Design review: an antibody Fv against proline iminopeptidase

The target is a Pseudomonadota sequence annotated as proline iminopeptidase, possibly one domain of the full protein. The binder is an antibody Fv with a heavy chain (HC) and a light chain (LC), and residues are numbered sequentially along each chain.

Target sequence: MADRDPLTFGIAQRHLDALRQVFARHATIDQVLIFGSRARGTARPGSDIDLAVVAPQMTDAEFSTLWNEIDALPILFKIDLLHWDRITNPALKDNALRDGRPLGSPAPLQTKTTEHS

Starting binder: VH: EVQLQQSGPELVKPGASVKVSCKASGYTFDDSSMYWVKQNHGESLEWIAYILPVLGEIFYNQKFQGKATVTLDKSSSTAFMHLNSLTSEDSAVYYCARAYNGNIFWGQGTLVTVSA VL: QAVVTQESALTTSPGETVTLTCRSSTGAVATSYAVNWVQEKPDHLFSGLIGVANKRNPGVPARFSGSLTGDKAVLTITGAQTEDEAIYFCALRSRGIQVFGGGTKLTVL

Co-folded model of the target and the binder:
Amino acid sequence: MADRDPLTFGIAQRHLDALRQVFARHATIDQVLIFGSRARGTARPGSDIDLAVVAPQMTDAEFSTLWNEIDALPILFKIDLLHWDRITNPALKDNALRDGRPLGSPAPLQTKTTEHS
Amino acid sequence: EVQLQQSGPELVKPGASVKVSCKASGYTFDDSSMYWVKQNHGESLEWIAYILPVLGEIFYNQKFQGKATVTLDKSSSTAFMHLNSLTSEDSAVYYCARAYNGNIFWGQGTLVTVSA
Amino acid sequence: QAVVTQESALTTSPGETVTLTCRSSTGAVATSYAVNWVQEKPDHLFSGLIGVANKRNPGVPARFSGSLTGDKAVLTITGAQTEDEAIYFCALRSRGIQVFGGGTKLTVL
Repeated sequence: MADRDPLTFGIAQRHLDALRQVFARHATIDQVLIFGSRARGTARPGSDIDLAVVAPQMTDAEFSTLWNEIDALPILFKIDLLHWDRITNPALKDNALRDGRPLGSPAPLQTKTTEHS
Repeated sequence: EVQLQQSGPELVKPGASVKVSCKASGYTFDDSSMYWVKQNHGESLEWIAYILPVLGEIFYNQKFQGKATVTLDKSSSTAFMHLNSLTSEDSAVYYCARAYNGNIFWGQGTLVTVSA
Repeated sequence: QAVVTQESALTTSPGETVTLTCRSSTGAVATSYAVNWVQEKPDHLFSGLIGVANKRNPGVPARFSGSLTGDKAVLTITGAQTEDEAIYFCALRSRGIQVFGGGTKLTVL
């Protein structure tokens, strides 16, 4: 059931809740994206959870803290956590942009529009 | 050196529009966020818009919905803010600011004066 | 939405240590907000001073330091100088929402 719900990306609700609680402790996070097979809807049981935090104001030290907090969660799947604003590999960044879906930010920004194209 | 260079002062009539520019240099445009901020007559500051260039997303303070429109030109590393239907309440200094790695870096400000 | 409160004015002398405070009506500044301190000098010249995790902006003198306790952020100027005469704003940000304090005018006599 969880694997078919695009809002959960095949992640059990208890794990989503744990992730969101960790993210809620970091006011510098603007958005959390999930990408990779879970975002594409092609995940298998045991697939990695690929996450990126969009957080330009987050310091490198704060990201290390966040990474350790995520790593300490009792979640059996491998969680790959990236600081979006520090990714220098263009192919990785393009793939994440193509596949990325909001995991559900801790609180939505008040109003949002697409930039001028 | 990080710089945010804003366009010059504007003197406009009520009902007109104005476009303020903010050209960024000395950093990779997509690795930062930006703000537009209004400094009111009484020296108070209000945020207008928050920009995530990497996602192409712009978030507006509800107070400025319909008043301000922000656009980006990534090829020139320039943000623009368009203010419409100007009144005397819009007379202010407008700033762009870059947020990166815990710190904020400010442009020099653009004075907009709305006078009959 | 939080109300952010700062002292309206403070006076100090060269060489003195002065503290400026920034409070949130909701409390929990230390845990709930990204905090920035900004200096405004004459002719509307704004400079960032102290950022998230009390990180000093590049080029800001060491006499400027920040700290966070409970419901407040504190900016300390250790050994104030005449060029420190300015208006100091704090900004509290959470999840895209940003609120500025009213600013503290610091006079150095």

The structures and verdicts below are a prediction model's view of the interface; none is a laboratory result.

The site combines strands around target Asp30, Val54 and Thr111 to Thr114, loops around Ala27 to Ile29, Pro56 to Thr59 and Pro106 to Gln110, and helices carrying Asp60, Glu62, Trp84, Arg86 and Lys93. It is mixed in character, with acids, bases and greasy patches close together. In the starting model, HC Tyr50 and LC Arg93 both engage target Asp30, HC Glu57 forms a salt bridge with target Lys112, and HC Tyr100 lies against target Arg86. The backbone of the HC CDR2 pairs with the target strand at Thr111 and Thr113.

1. The first variant is HC G56R, in CDR-H2. The outcome for engagement of the target is predicted to be no change, so the start remains the best design so far. HC Gly56 pairs backbone to backbone with target Glu115. HC Arg56 loses that bond and finds no lasting contact, while LC Arg93 gains a hydrogen bond to target Gln57. The lost backbone bond is probably not decisive.

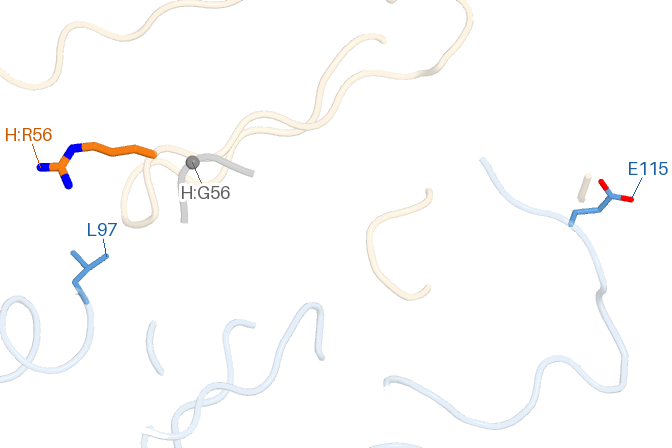
HC G56R near target Leu97 and Glu115, with the old side chain in gray, the new one in orange and the target's residues in blue. The close-ups each come from a single predicted structure, whose polar contacts are dashed; the text counts only contacts that most of the models share.

2. The next variant is HC S32F, in CDR-H1. The predicted verdict is strongly detrimental, and the substitution is dropped. HC Ser32 makes only slight contact with target Pro56, and the model cannot place HC Phe32 with confidence. A large aromatic ring may crowd a spot held by a small side chain, but the contacts do not explain so large a loss.

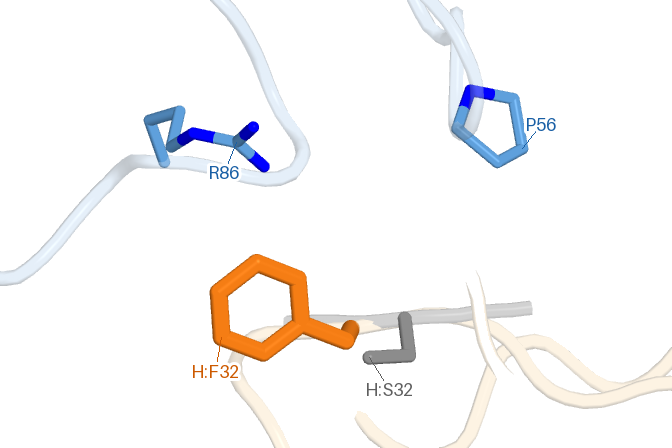
HC S32F beside target Pro56 and Arg86.

3. LC V52Y changes CDR-L2. The variant's affinity for the target is estimated to be lower than that of the best design so far, which stays unchanged. LC Val52 rests against target Thr28; LC Tyr52 has no reliable modelled position. The likeliest reason is size, since tyrosine is much bulkier than valine.

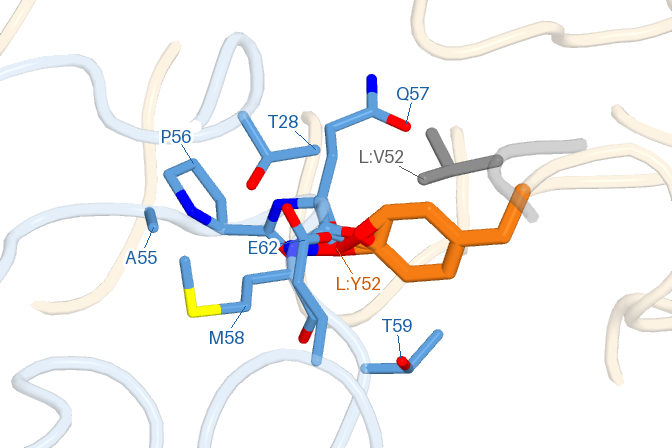
LC V52Y near target Thr28, Gln57, Thr59 and Glu62.

4. HC G102F is a substitution in CDR-H3. Its outcome for engagement of the target is predicted to be a loss, and it is not kept. HC Gly102 has no side chain and pairs through its backbone with target Gln57. The placement of HC Phe102 is uncertain, so the fate of that bond is unclear. The added bulk probably fits poorly here.

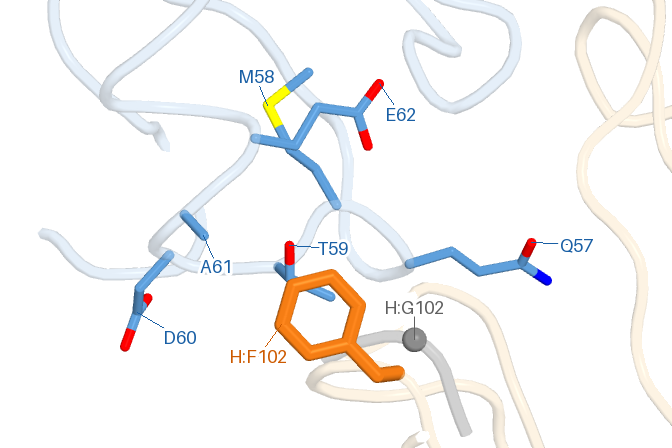
HC G102F laid onto the earlier pose, near target Gln57, Thr59 and Asp60.

5. Two substitutions come together in HC E57Y + HC A99Y, in CDR-H2 and CDR-H3. The pair is scored as detrimental by the model, and the best design so far stands. HC Glu57 forms a salt bridge with target Lys112, and HC Ala99 sits against target Gln57. Neither new tyrosine is placed confidently. Tyrosine cannot replace glutamate's negative charge, but this pair alone cannot divide the blame.

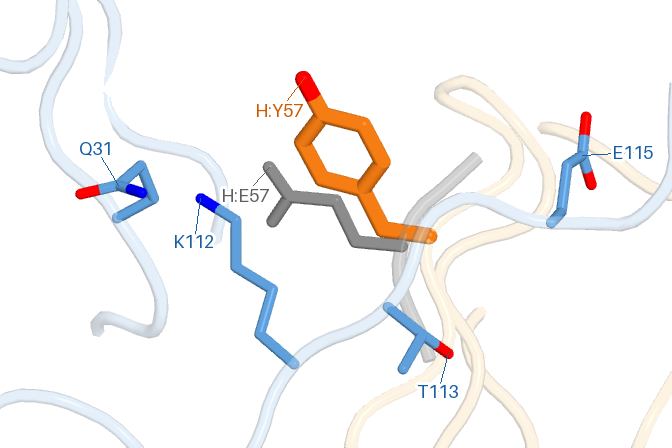
HC E57Y laid onto the earlier pose, near target Gln31, Lys112 and Glu115.

6. HC E57Y is now tested alone. Its affinity is estimated to be lower than that of the best design so far, so HC Glu57 stays. The salt bridge to target Lys112 is again replaced by a tyrosine without a dependable position. This substitution is therefore enough for a predicted loss by itself, plausibly because the charge pairing disappears. What HC A99Y adds remains unknown.

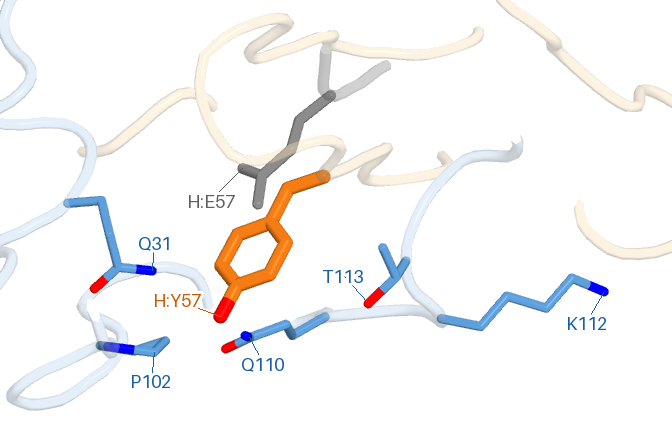
HC E57Y alone, near target Gln31, Gln110 and Lys112.

7. HC Y50F + LC G96Y alters CDR-H2 and CDR-L3 at once. The outcome is predicted to be a loss, and neither substitution is carried forward. HC Tyr50 packs on target Asp30 and hydrogen-bonds to it; phenylalanine lacks the hydroxyl needed for such a side-chain bond. LC Gly96 only grazes target Leu109, and tyrosine adds much bulk. Neither new residue is confidently posed, and the two effects cannot be separated.

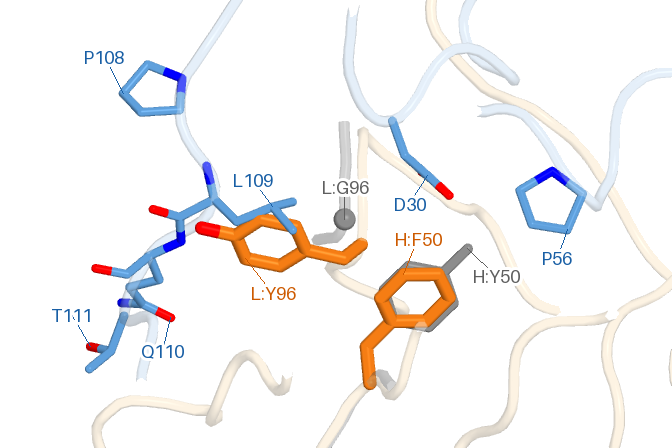
HC Y50F and LC G96Y laid onto the earlier pose, near target Asp30, Pro56 and Leu109.

8. HC F59I + HC N101L pairs a CDR-H2 substitution with one in CDR-H3. The model's verdict is detrimental, and the best design so far is retained. HC Phe59 lies against target Leu109 and Lys112. HC Asn101 pairs through its backbone with target Pro56, and its side chain hydrogen-bonds to the backbone of target Asp60. The replacements have no trustworthy pose. Both are greasy, and which one matters more is unresolved.

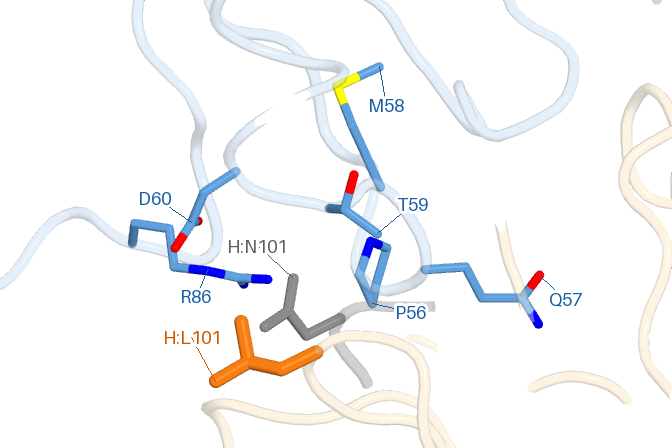
HC N101L laid onto the earlier pose, near target Pro56, Asp60 and Arg86.

9. HC N101I tests a related side chain at the CDR-H3 position by itself. The variant's affinity is estimated to be lower than that of the best design so far, and HC Asn101 is kept. The old contacts are those to target Pro56 and Asp60, while the pose of HC Ile101 is too uncertain to read. A bulky, greasy side chain probably suits this polar surrounding poorly.

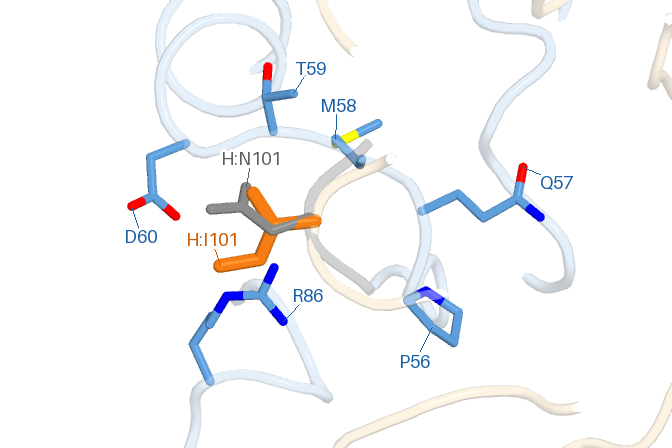
HC N101I laid onto the earlier pose, near target Pro56, Asp60 and Arg86.

10. LC R95I lies in CDR-L3. Its outcome for engagement of the target is predicted to be no change, and LC Arg95 remains. Arginine hydrogen-bonds to the backbone of target Ala24 and His26 and packs on Ala24, Pro106 and Ala107. Isoleucine only lightly meets target Ala27, Ile29 and Leu109, and the backbone bond between HC Ile58 and target Thr113 is lost. The greasy neighbors may partly offset the missing polar contacts.

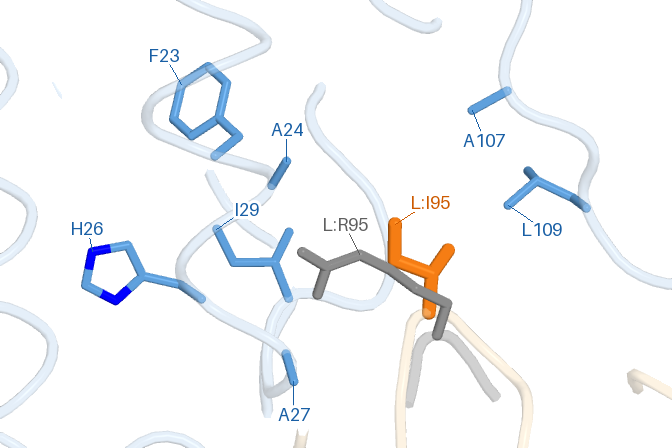
LC R95I near target Ala24, His26, Ile29 and Leu109.

11. HC G56L returns to the CDR-H2 glycine. The predicted verdict is inconsequential, so the best design so far is unchanged. The backbone bond to target Glu115 gives way to light contact with target Thr113 and Glu115, and HC Tyr35 loses its hydrogen bond to target Gln57. As with arginine here, the model seems tolerant of a larger side chain, perhaps because the position has room.

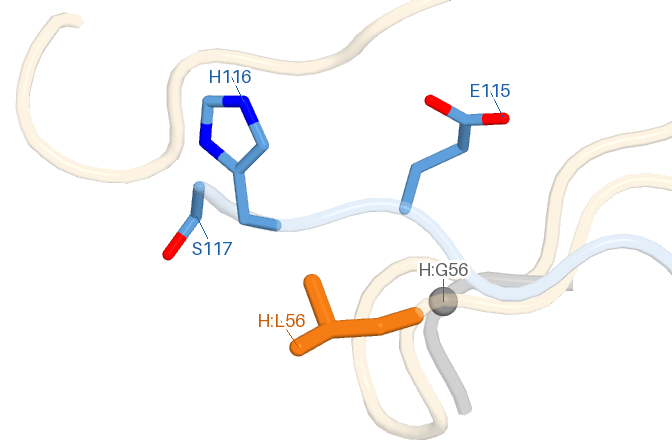
HC G56L near target Glu115, His116 and Ser117.

12. LC V52D revisits CDR-L2. The variant's affinity is estimated to be higher than that of the best design so far, and it becomes the new best. Valine's contact with target Thr28 is replaced by packing on target Thr59 and hydrogen bonds to its side chain and backbone. LC Lys55 also packs on target Thr59. A small polar side chain appears to suit this threonine, even though the aspartate sits close to the like-charged target Glu62.

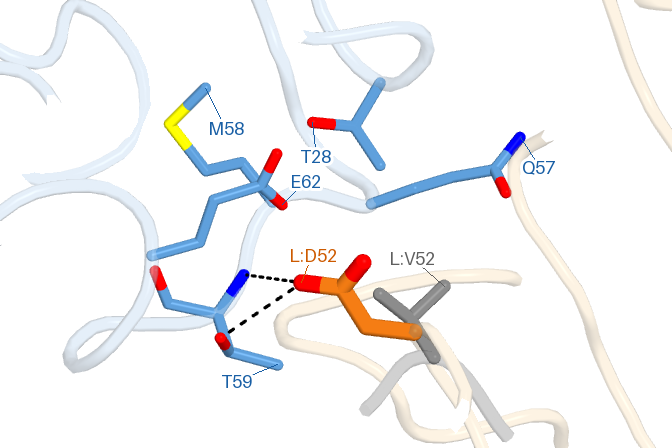
LC V52D near target Thr28, Thr59 and Glu62.

13. HC N101G is built on the design carrying LC Asp52. The outcome is predicted to be no change, and HC Asn101 stays. In this background, asparagine also packs on target Arg86 and hydrogen-bonds to it. Glycine keeps only the backbone pairing with target Pro56, and LC Asp52 loses its bond to the backbone of target Thr59. The asparagine side chain therefore seems dispensable in the model, despite its contacts.

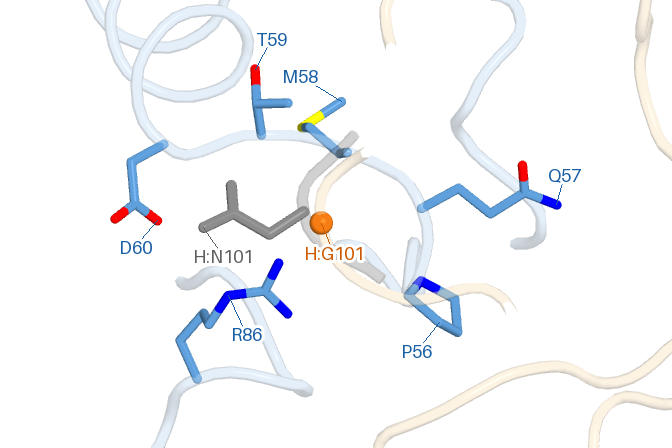
HC N101G near target Pro56, Thr59, Asp60 and Arg86.

14. HC N101E places an acid at the same CDR-H3 position. The model's verdict is detrimental, and the substitution is discarded. Glutamate keeps the backbone pairing with target Pro56 and the packing on target Arg86, and gains a salt bridge to that arginine. It loses the bond to the backbone of target Asp60 and brings a negative charge close to that residue. Repulsion there may outweigh the new salt bridge.

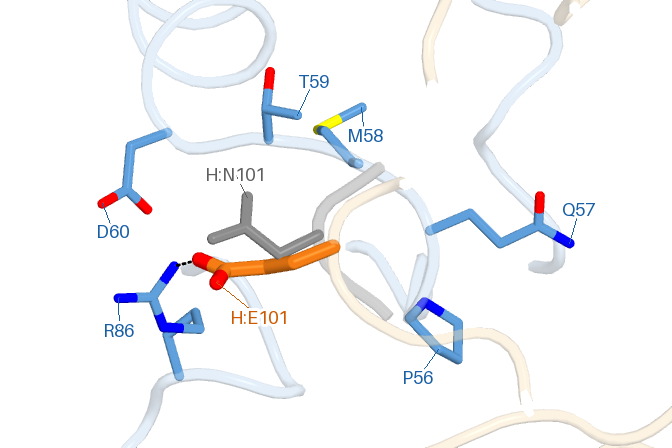
HC N101E near target Pro56, Asp60 and Arg86.

15. LC R93H changes CDR-L3. The variant's affinity is estimated to be higher than that of the best design so far, and it is carried forward. Arginine's salt bridge to target Asp30 is replaced by hydrogen bonds to target Asp30 and Gln57, with packing on Gln57. LC Asn36 also bonds to target Gln57, the backbone of LC Gly96 bonds to target Asp30, and HC Leu55 packs on target Val54. HC Asn101 loses its bond to target Arg86. Histidine's smaller, polar ring may serve both neighbors better.

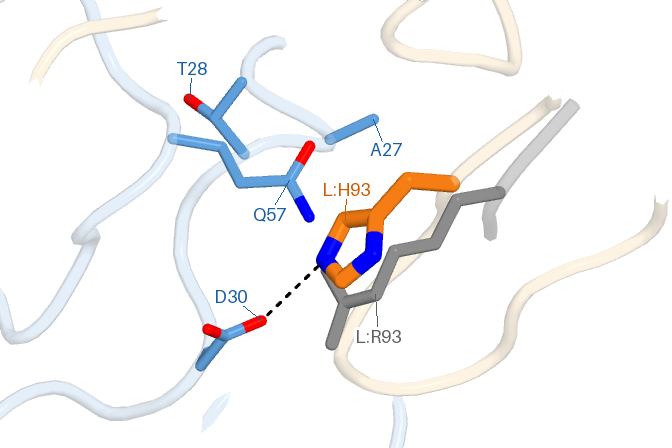
LC R93H near target Ala27, Thr28, Asp30 and Gln57.

16. LC D52N removes the charge in CDR-L2. Its outcome for engagement of the target is predicted to be no change, so LC Asp52 remains. Asparagine keeps the hydrogen bond to the target Thr59 side chain and the packing there, and gains a bond to target Glu62, but loses the one to the Thr59 backbone. Polarity and modest size appear to matter more here than charge.

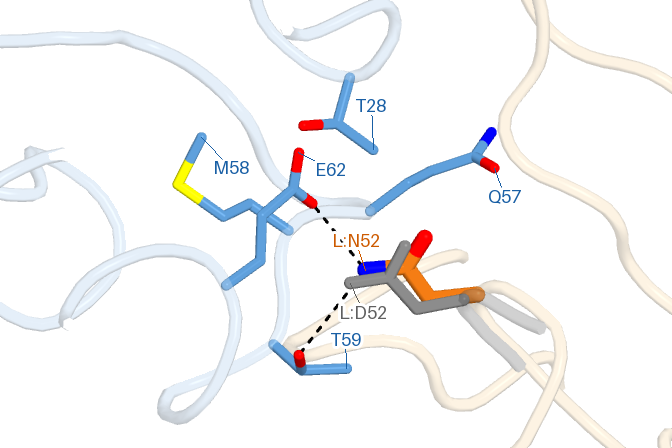
LC D52N near target Thr28, Thr59 and Glu62.

17. HC D30S + LC R95K joins a CDR-H1 substitution to one in CDR-L3. The pair is scored as beneficial by the model and becomes the new best. HC residue 30 has no lasting target contact before or after. LC Arg95 gives up its bonds to the backbone of target Ala24 and Ala27, and lysine packs on target Ala107. Elsewhere, HC Asp31 now packs on target Lys93, HC Val54 on target Val54, and HC Ala99 on target Pro56 instead of Gln57; HC Leu52 loses target Pro56 and HC Leu55 loses target Val54. The contacts do not show which substitution drives the gain.

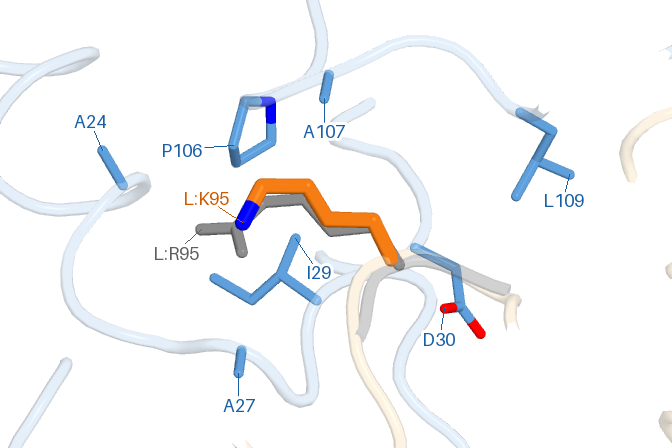
LC R95K near target Ala24, Ala27, Pro106 and Ala107.

The overall best design is this last one, carrying LC V52D, LC R93H, HC D30S and LC R95K. It is predicted to be far better than the start, with moderate confidence in its interface.

Final binder: VH: EVQLQQSGPELVKPGASVKVSCKASGYTFSDSSMYWVKQNHGESLEWIAYILPVLGEIFYNQKFQGKATVTLDKSSSTAFMHLNSLTSEDSAVYYCARAYNGNIFWGQGTLVTVSA VL: QAVVTQESALTTSPGETVTLTCRSSTGAVATSYAVNWVQEKPDHLFSGLIGDANKRNPGVPARFSGSLTGDKAVLTITGAQTEDEAIYFCALHSKGIQVFGGGTKLTVL

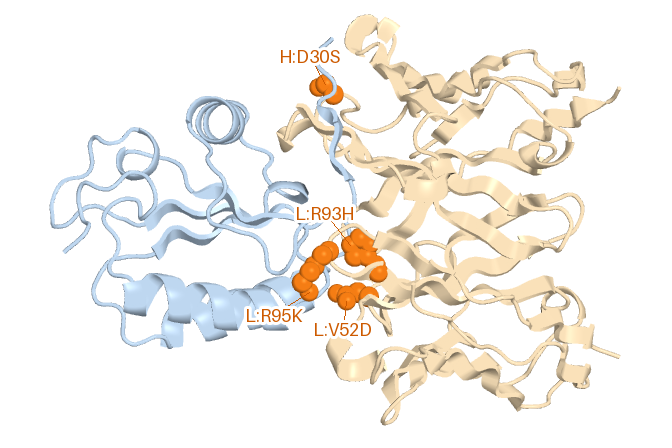
The whole final complex, with the target in pale blue, the binder in pale orange and the side chains that differ from the start as orange spheres.

For this target, the predictions favor matching small polar and charged side chains to particular neighbors. At LC 52, aspartate or asparagine serves target Thr59, while valine ranks below aspartate and tyrosine fares poorly. At LC 93, histidine is preferred to arginine because it reaches both target Asp30 and Gln57 in the model. HC 57 should stay acidic opposite target Lys112; tyrosine there is a predicted loss even alone. In the final model, HC Asp31 also forms a salt bridge with target Lys93, and HC Tyr100 packs on target Arg86 and hydrogen-bonds to it, though neither position has been varied.

At HC 101, asparagine and glycine are predicted to perform alike, while isoleucine and glutamate are disfavored; leucine is seen only in a losing pair. HC 32 is best kept small, and HC 102 is best left as glycine. HC 56 tolerates arginine or leucine without predicted benefit. LC 95 looks permissive, and lysine's value there is tied to HC D30S until the two are separated. HC Tyr50, HC Phe59, HC Ala99 and LC Gly96 are sensibly kept for now, but their substitutions come only in pairs, so their individual importance remains open.